Editing a minibinder against a bacterial macro domain-containing protein

Target, a bacterial macro domain-containing protein: MEKSVLQKIEIRQGDITRLEVDAIVNAANSSLLGGGGVDGAIHRAAGPELLDECRTIGGCPTGEARITGGYRLPAAHVIHTVGPVYHRMNAARAENLLAQCYVNSLTLAAAHGVRSVAFPAISCGVYGYPIADACRVAIDSSCRFLKALPAIEKVVFILFSEGDRQVYERHLASLA

Starting binder: MKSKDEKQIEKLVKLFNEYFFRDDDNDSFKEKIQKKIAKLLRRILKSRAKRQSGKKRRKRKRR

Predicted starting complex, target first:
């Protein structure tokens, strides 16, 4: 993978709700009305206006993305995307839908003038996507996007645990 | 129901999905789609910037 693309990718361990980037991505459910995990943390940190805006959207199909304001977050925007429930479909379909989450989130970011985007590990919580497989999809899809359209200047993958961060870092290192 | 901006963004998403998930490996075809994507993105961003400059607020206010 080209050095100019890889230089745009950062892997961190921490709390996505505190990141100072133009947009953070929420691992949402199809209702867009909140949930547990990172979704709950984002809604709590953003404040109740986020849920009010989400109610006006009317949901989001798996693989798609929707953009809202960031409200009380440092980030100016939240991009809500709905990942596959891993065990409810065959692996090839789940992989395709997860890739769509990254591509569609980045496309939506670019269309709104966003230059820096942070992603959690989409579908890796209760949705059951194995972290190593999801990591490969996340990084590879984002690199392909950045090669095709260089408007995005930084993509941050921010993981809740150090173990997950190391999985992402190993894969990124393998592309050098 | 959908705004003009939303329709253009949906078209951009569709073009990117065609670029990424199409089975065809033809480099000339992918280059043509990539150029369409870049052109549409520039149009979207120009339209967004004009609305944010307040010029459309002045036109609406006079009505």

All structures and binding outcomes here are computed predictions, and none has been checked by experiment.

1. Problem: In binder helix 1, Phe20 lies against target Val103, Arg144 and Phe145 and makes a backbone hydrogen bond to Arg144. In helix 2, Gln34 hydrogen-bonds to the backbone of target Ala148. What do p.Phe20Asp and p.Gln34Val do? Solution: The variant is predicted to bind far worse, so the start remains the running best. No reliable bound arrangement emerges. Aspartate probably suits this largely nonpolar patch poorly, and valine's side chain cannot hydrogen-bond, but the two effects cannot be separated.

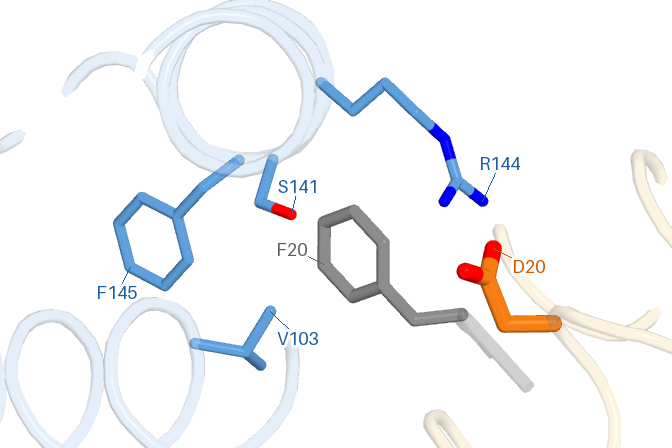
The p.Phe20Asp edit overlaid on the earlier pose, with the old side chain gray, the new one orange, and target Val103, Ser141, Arg144 and Phe145 blue. Here and below, any dashes link polar atoms that lie close in one sampled model; only those that persist from model to model count as bonds in the text.

2. Problem: In helix 1, Asn17 hydrogen-bonds to target Asn104, and Phe21 covers target Ala99, Gln100 and Val103. In helix 2, Arg48 leans on target His112 and hydrogen-bonds to its backbone. How do p.Asn17Phe, p.Phe21Tyr and p.Arg48Ala fare? Solution: By the score, they are far inferior to the running best, and the binder cannot be placed with confidence. Removing two hydrogen-bonding side chains may be responsible, as may adding a hydroxyl to a packed ring.

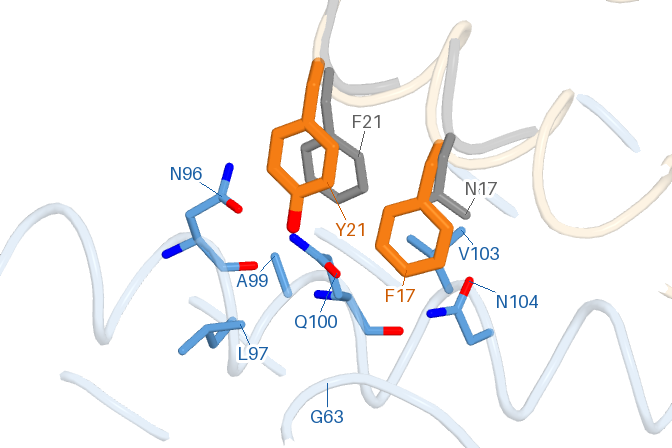
The p.Phe21Tyr and p.Asn17Phe edits overlaid on the earlier pose, near target Ala99, Gln100, Val103 and Asn104.

3. Problem: Phe16 in helix 1 contacts target Thr107, Phe145 and Leu149. Leu45 in helix 2 only grazes target Ala110 through Gly113, where binder Arg48 meets His112. What follows from p.Phe16Tyr, p.Leu45Met and p.Arg48Ala? Solution: Predicted binding is much worse, with no dependable pose to inspect. The tyrosine hydroxyl may be awkward to bury, and alanine is probably too short to reach His112.

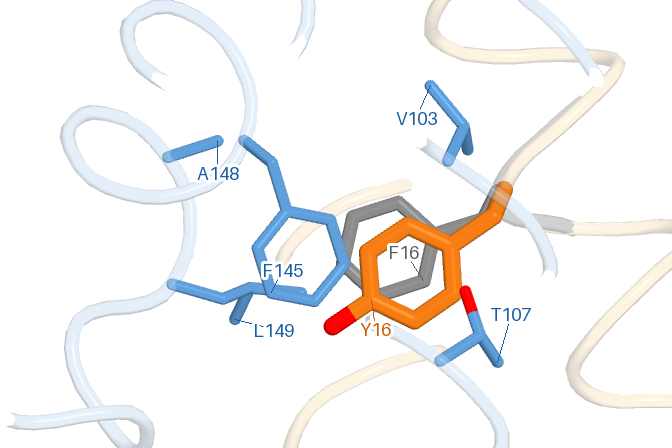
The p.Phe16Tyr edit with target Val103, Thr107, Phe145, Ala148 and Leu149.

4. Problem: Leu12 in helix 1 rests on target Thr107, and Gln34 hydrogen-bonds to target Ala148. What is the effect of p.Leu12Ile with p.Gln34Pro? Solution: This pair is predicted to bind worse than the running best. Ile12 only skims Thr107, and Pro34 touches Ala148 without the hydrogen bond. Binder Ile44 loses contact with target Ala111, whose backbone gains a hydrogen bond from Arg48, and binder Lys30 is no longer near the like-charged target Arg144. Looser packing and a proline within a helix plausibly outweigh the gains.

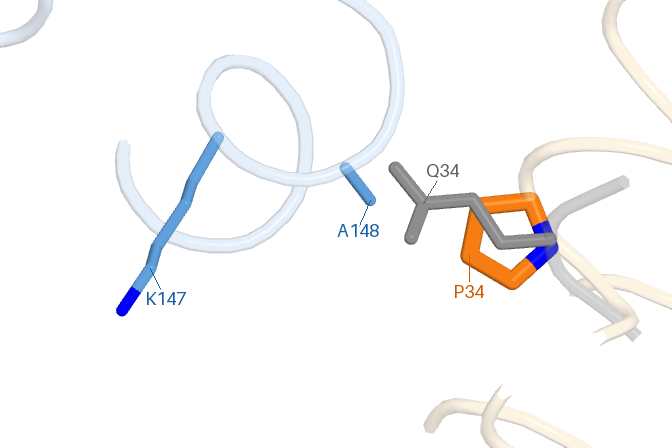
The p.Gln34Pro edit beside target Lys147 and Ala148.

5. Problem: Binder Phe20 and Phe21 both touch target Val103 and its neighbours, while Leu41 in helix 2 sits against target Ala110 and Leu149. How does the design respond to p.Phe20Leu, p.Phe21His and p.Leu41Tyr? Solution: It becomes far inferior by the score, and its placement is uncertain. A smaller residue at 20 and a more polar one at 21 could weaken nonpolar packing, while tyrosine could crowd position 41.

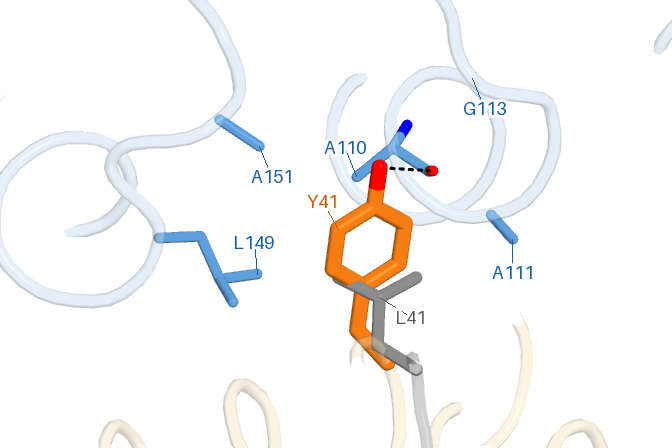
The p.Leu41Tyr edit with target Ala110, Ala111, Gly113, Leu149 and Ala151.

6. Problem: Leu12 and Tyr19 in helix 1 touch target Thr107 and Ala148 respectively, and Arg48 engages target His112. What comes of p.Leu12Glu, p.Tyr19Phe and p.Arg48Leu? Solution: The variant is predicted to bind much worse, and no new contacts can be trusted. Partly burying a glutamate is probably costly, and leucine cannot reproduce arginine's hydrogen bond. The part played by the missing tyrosine hydroxyl is unknown.

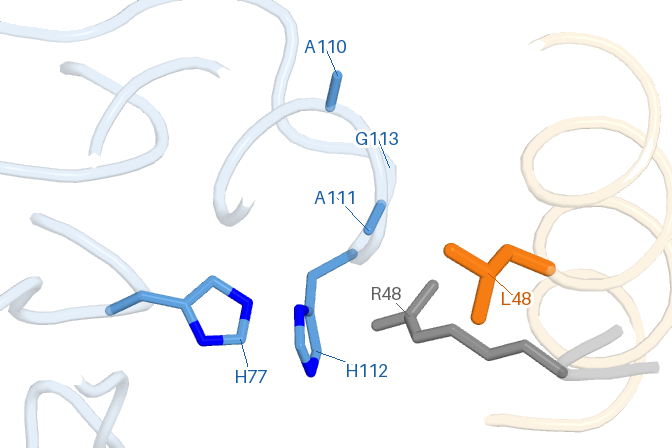
The p.Arg48Leu edit near target His77, Ala111, His112 and Gly113.

7. Problem: Binder Phe20 contacts target Val103, Arg144 and Phe145, Gln34 bonds to target Ala148, and Leu41 meets target Ala110 and Leu149. What happens with p.Phe20Leu, p.Gln34Trp and p.Leu41Phe? Solution: The result is far inferior to the running best by the score. Leu20 keeps Val103 and Arg144, including the backbone hydrogen bond, but loses Phe145. Trp34 lies on Ala148 without a hydrogen bond, and Phe41 adds target Ala151 to the old contacts. The lost ring-to-ring contact and polar link may matter more than the added bulk.

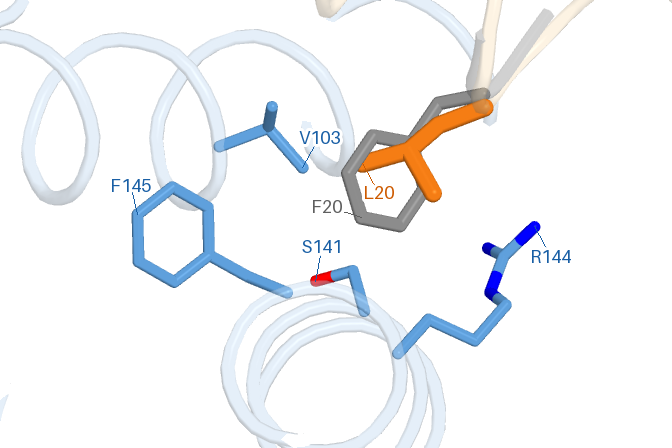
The p.Phe20Leu edit with target Val103, Ser141, Arg144 and Phe145.

8. Problem: Binder Phe16 faces target Thr107, Phe145 and Leu149, and Phe21 faces target Ala99, Gln100 and Val103. How do the more polar p.Phe16Gln and p.Phe21His compare? Solution: They are predicted to bind far worse, leaving no credible model of the complex. Both new side chains would have to shed water against mostly nonpolar surfaces, a likely penalty, though neither edit is tested alone.

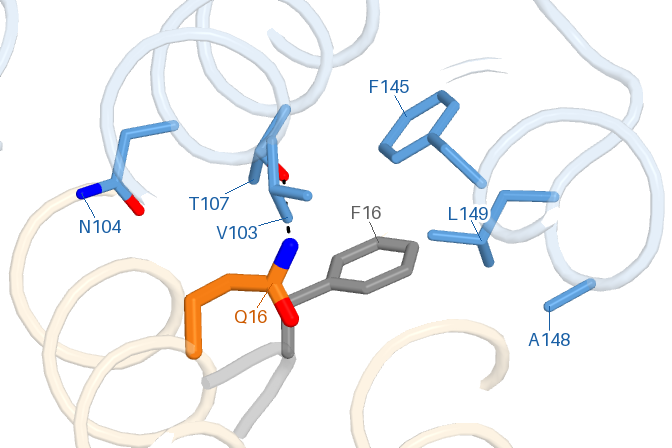
The p.Phe16Gln edit near target Val103, Thr107, Phe145 and Leu149.

9. Problem: In helix 2, Glu31 has no lasting target contact, and Ile37 just brushes target Leu149. What do p.Glu31Lys and p.Ile37Met bring? Solution: This variant is predicted to bind better and becomes the running best, carrying both edits forward. Neither new residue touches the target steadily, and binder Val13 loosens its contact with target Thr107. The contacts therefore do not explain the gain, although altered charge or packing within the binder might.

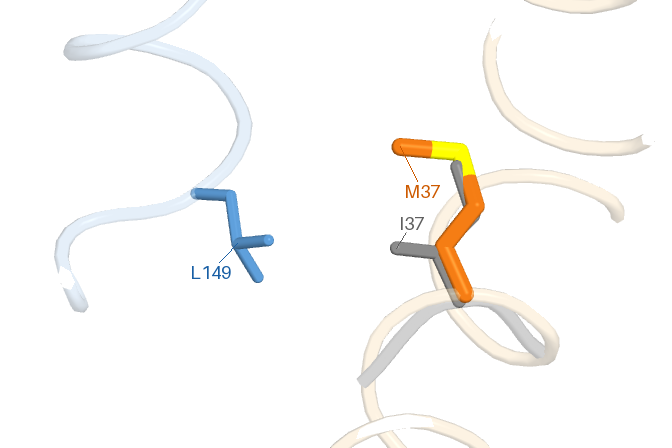
The p.Ile37Met edit beside target Leu149.

10. Problem: Arg58, Arg60 and Arg63 lie in the binder's C-terminal loop, with no steady partners on the target. What results from p.Arg58Val, p.Arg60Thr and p.Arg63Asn? Solution: Predicted binding is essentially unchanged, and the edits are not kept. The replacements also stay free of the target, suggesting that these positive charges contribute little.

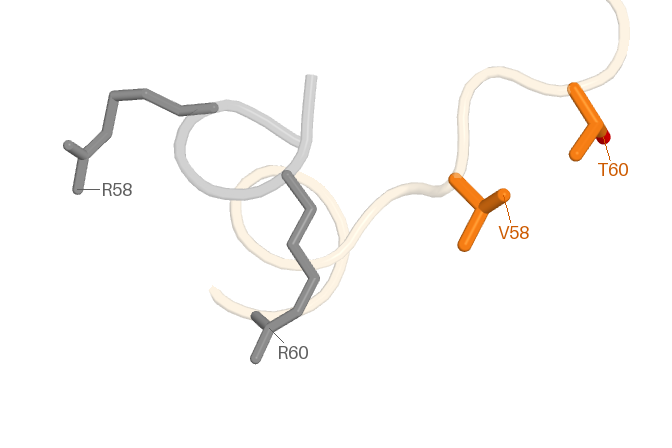
The p.Arg58Val and p.Arg60Thr edits, with the old binder overlaid on the new pose and no target residue close enough to draw.

11. Problem: Val13 in helix 1 lightly touches target Asn104, Thr107 and Leu108. Arg22, in the loop between the helices, has no steady target contact, and Ile44 in helix 2 rests on target Ala111. How do p.Val13Ile, p.Arg22Gly and p.Ile44Val perform? Solution: They come out about level with the running best, which stays. Ile13 now presses against Leu108, Val44 retains Ala111, and Gly22 remains unengaged. Both helix positions seem to tolerate a small size change among branched nonpolar residues.

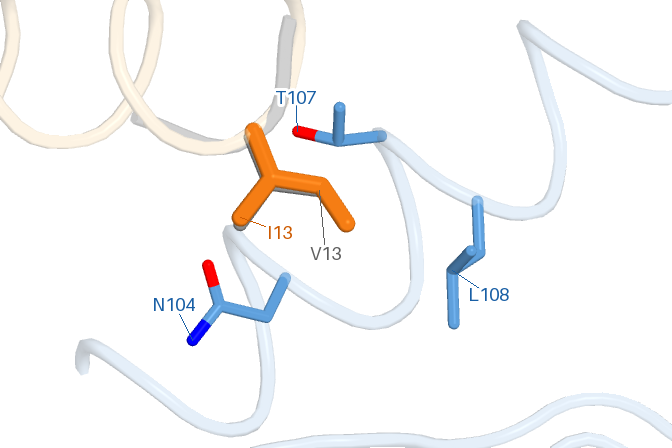
The p.Val13Ile edit with target Asn104, Thr107 and Leu108.

12. Problem: In the running best, Phe16 contacts target Val103, Thr107, Phe145 and Leu149, Phe20 contacts target Val103, Arg144 and Phe145, and Arg48 lies along target His112. What do p.Phe16Gln, p.Phe20Asp and p.Arg48Thr do together? Solution: The variant is far inferior by the score and finds no well-defined binding position. Exchanging two rings for polar groups probably leaves the target's nonpolar patch without a suitable partner, and the shorter threonine may add to the loss.

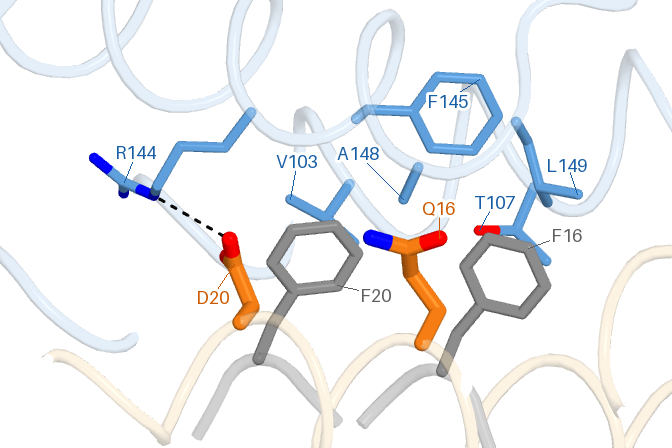
The p.Phe16Gln and p.Phe20Asp edits near target Val103, Thr107, Arg144, Phe145 and Leu149.

13. Problem: Ile9 in helix 1 touches target Ala111, Leu12 touches target Thr107, and Arg48 touches target His112. Where do p.Ile9Ala, p.Leu12Pro and p.Arg48Leu lead? Solution: Binding is predicted to be much worse, and the pose is too uncertain to read. Proline lacks the backbone hydrogen that a helix uses, so it may distort helix 1, while the other edits shorten contacting side chains.

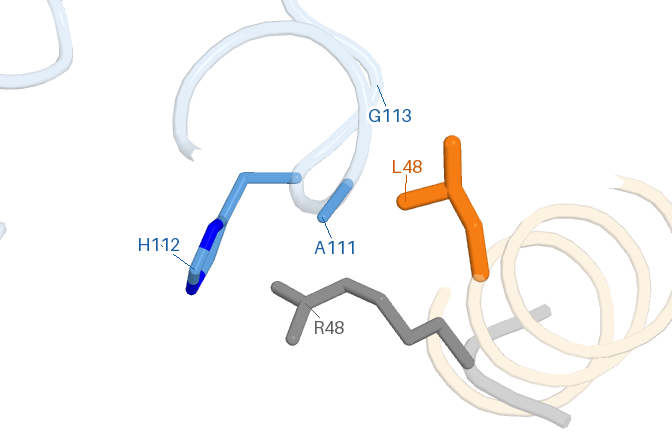
The p.Arg48Leu edit overlaid on the earlier pose, with target Ala111, His112 and Gly113.

14. Problem: Binder Leu12 sits on target Thr107, and Phe21 spans target Ala99, Gln100 and Val103. What is the outcome of p.Leu12His with p.Phe21Val? Solution: By the score, the pair is far inferior to the running best, and no convincing complex results. Valine probably cannot cover the area that the ring does, and histidine is a more polar, differently shaped substitute for leucine. Either could be responsible.

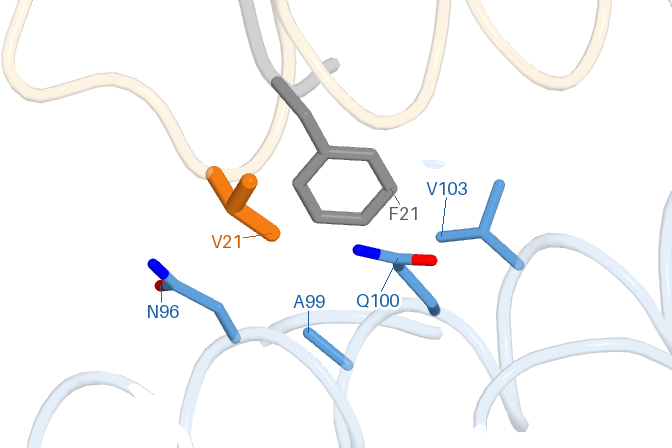
The p.Phe21Val edit with target Asn96, Ala99, Gln100 and Val103.

15. Problem: Binder Phe16 lies among target Val103, Thr107, Phe145 and Leu149, while Lys59 and Arg62 in the terminal loop have no steady target contacts. What follows from p.Phe16Ala, p.Lys59Gly and p.Arg62Val? Solution: The variant is superior by the score, and all three edits enter the running best. Ala16 only grazes Val103 and Thr107, and the loop residues remain unengaged. However, binder Phe20 gains contact with target Ala148, and Met37 with target Leu149. A small, nonpolar, helix-favoring alanine may let its neighbours settle closer without introducing a polar group, as tyrosine and glutamine do. The loop edits could also contribute.

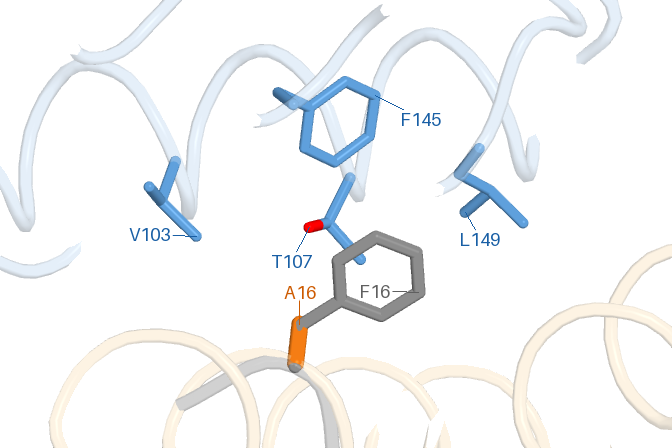
The p.Phe16Ala edit with target Val103, Thr107, Phe145 and Leu149.

16. Problem: Binder Leu41 meets target Ala110 and Leu149, and Arg60 in the terminal loop has no regular target partner. How do p.Leu41Lys and p.Arg60Ile fare? Solution: Predicted binding stays about the same, so the running best stands. Lys41 gives up Ala110, lies against target Leu149 and Ala151, and hydrogen-bonds to the backbone of target Pro150, while Ile60 stays free. Lysine's flexible carbon chain apparently stands in for leucine as its charged tip finds a polar partner.

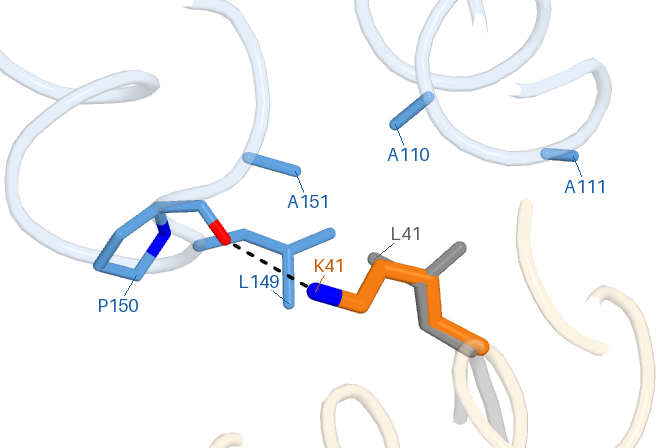
The p.Leu41Lys edit near target Ala110, Leu149, Pro150 and Ala151.

17. Problem: Ile44 in helix 2 covers target Ala111, while binder loop residues Arg58 and Lys61 make no lasting target contact. What do p.Ile44Ser, p.Arg58Val and p.Lys61Val change? Solution: The variant is predicted to bind worse and is dropped. Ser44 hydrogen-bonds to the backbone of Ala111, and Arg48 to that of target His112, but binder Leu41 loses target Leu149. Neither valine engages the target. The new hydrogen bonds seem not to repay the lost nonpolar packing.

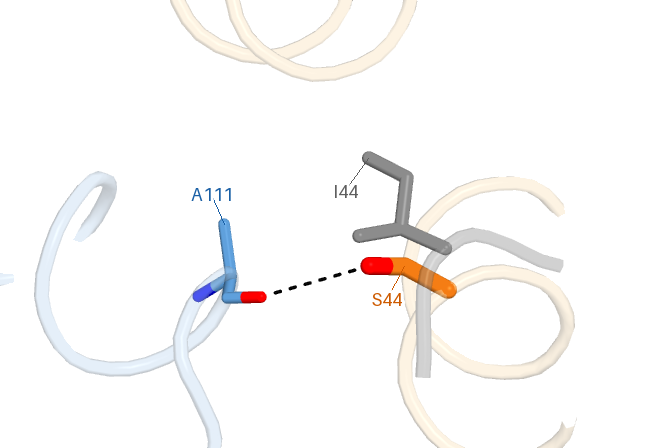
The p.Ile44Ser edit beside target Ala111.

18. Problem: Neither Arg51 in helix 2 nor Lys61 in the terminal loop touches the target consistently. What happens with p.Arg51Asp and p.Lys61Val? Solution: The variant roughly ties with the running best by the score and is not adopted. Neither replacement forms a steady contact. Since p.Lys61Val here and p.Arg58Val in variant 10 both appear in neutral combinations, p.Ile44Ser is the likeliest cause of the loss in variant 17.

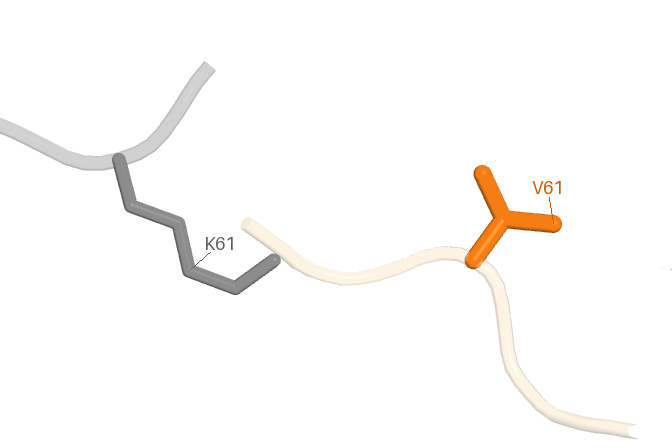
The p.Lys61Val edit, with the old binder overlaid on the new pose and no target residue within drawing range.

19. Problem: Asp25, between the binder's helices, and Arg60 lack steady target contacts, while the terminal Arg63 brushes target Ala76. How do p.Asp25Asn, p.Arg60Thr and p.Arg63Asn compare with the running best? Solution: They are predicted to bind about equally well and are not carried forward. None of the new residues holds on to the target, so the glancing contact with Ala76 appears dispensable.

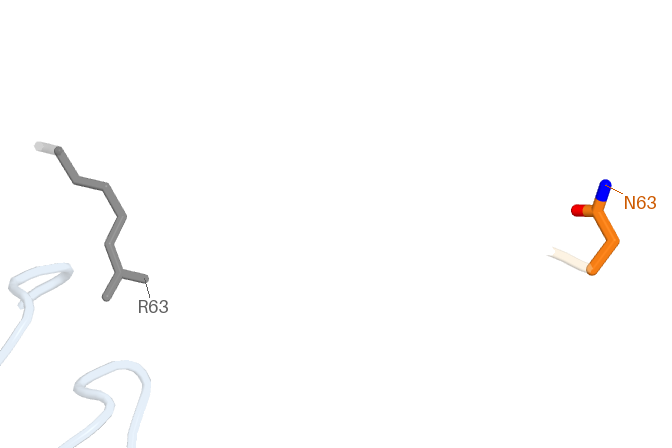
The p.Arg63Asn edit, with the old binder overlaid on the new pose and no target residue near enough to show.

The overall best is variant 15, which carries p.Phe16Ala, p.Glu31Lys, p.Ile37Met, p.Lys59Gly and p.Arg62Val. It is predicted to bind better than the start, and its interface is modelled with confidence.

Final binder: MKSKDEKQIEKLVKLANEYFFRDDDNDSFKKKIQKKMAKLLRRILKSRAKRQSGKKRRGRKVR

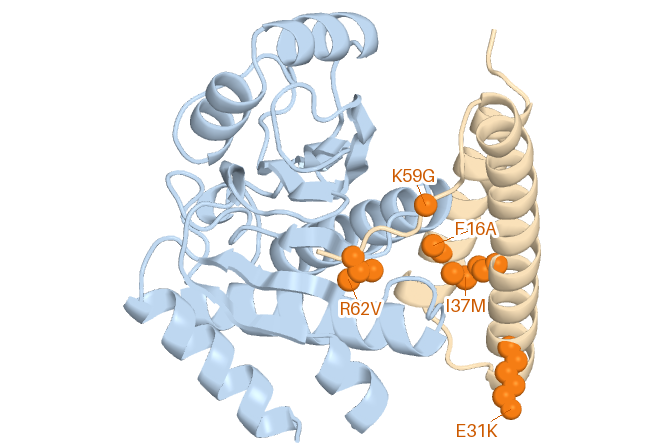
The whole final complex, with the target pale blue, the binder pale orange and the side chains that differ from the start as orange spheres.

Against this target, the predictions favor two helices presenting a mostly nonpolar face. On helix 1, they favor phenylalanine at 20, against target Val103, Arg144, Phe145 and Ala148, and at 21, against target Ala99, Gln100 and Val103. Position 16 needs no ring, and the best design has alanine there. Leu12 and Val13 cover target Thr107, Ile9 meets target Ala111, Tyr19 meets target Ala148, and Asn17 hydrogen-bonds to target Asn104.

On helix 2, the favored design has Gln34 bonding to the backbone of target Ala148, Met37 against target Leu149, and Arg48 along target His112. Position 41 accepts leucine or lysine, and position 44 suits a branched nonpolar residue, isoleucine or valine, over target Ala111. The terminal loop tolerates many substitutions.

The predictions argue against polar replacements at binder positions 12, 16, 20, 21 and 44, smaller side chains at 20, 21 and 48, aromatic rings at 41, and proline in either helix. Because every variant combines edits, these are patterns across variants, and no single substitution has a proven effect.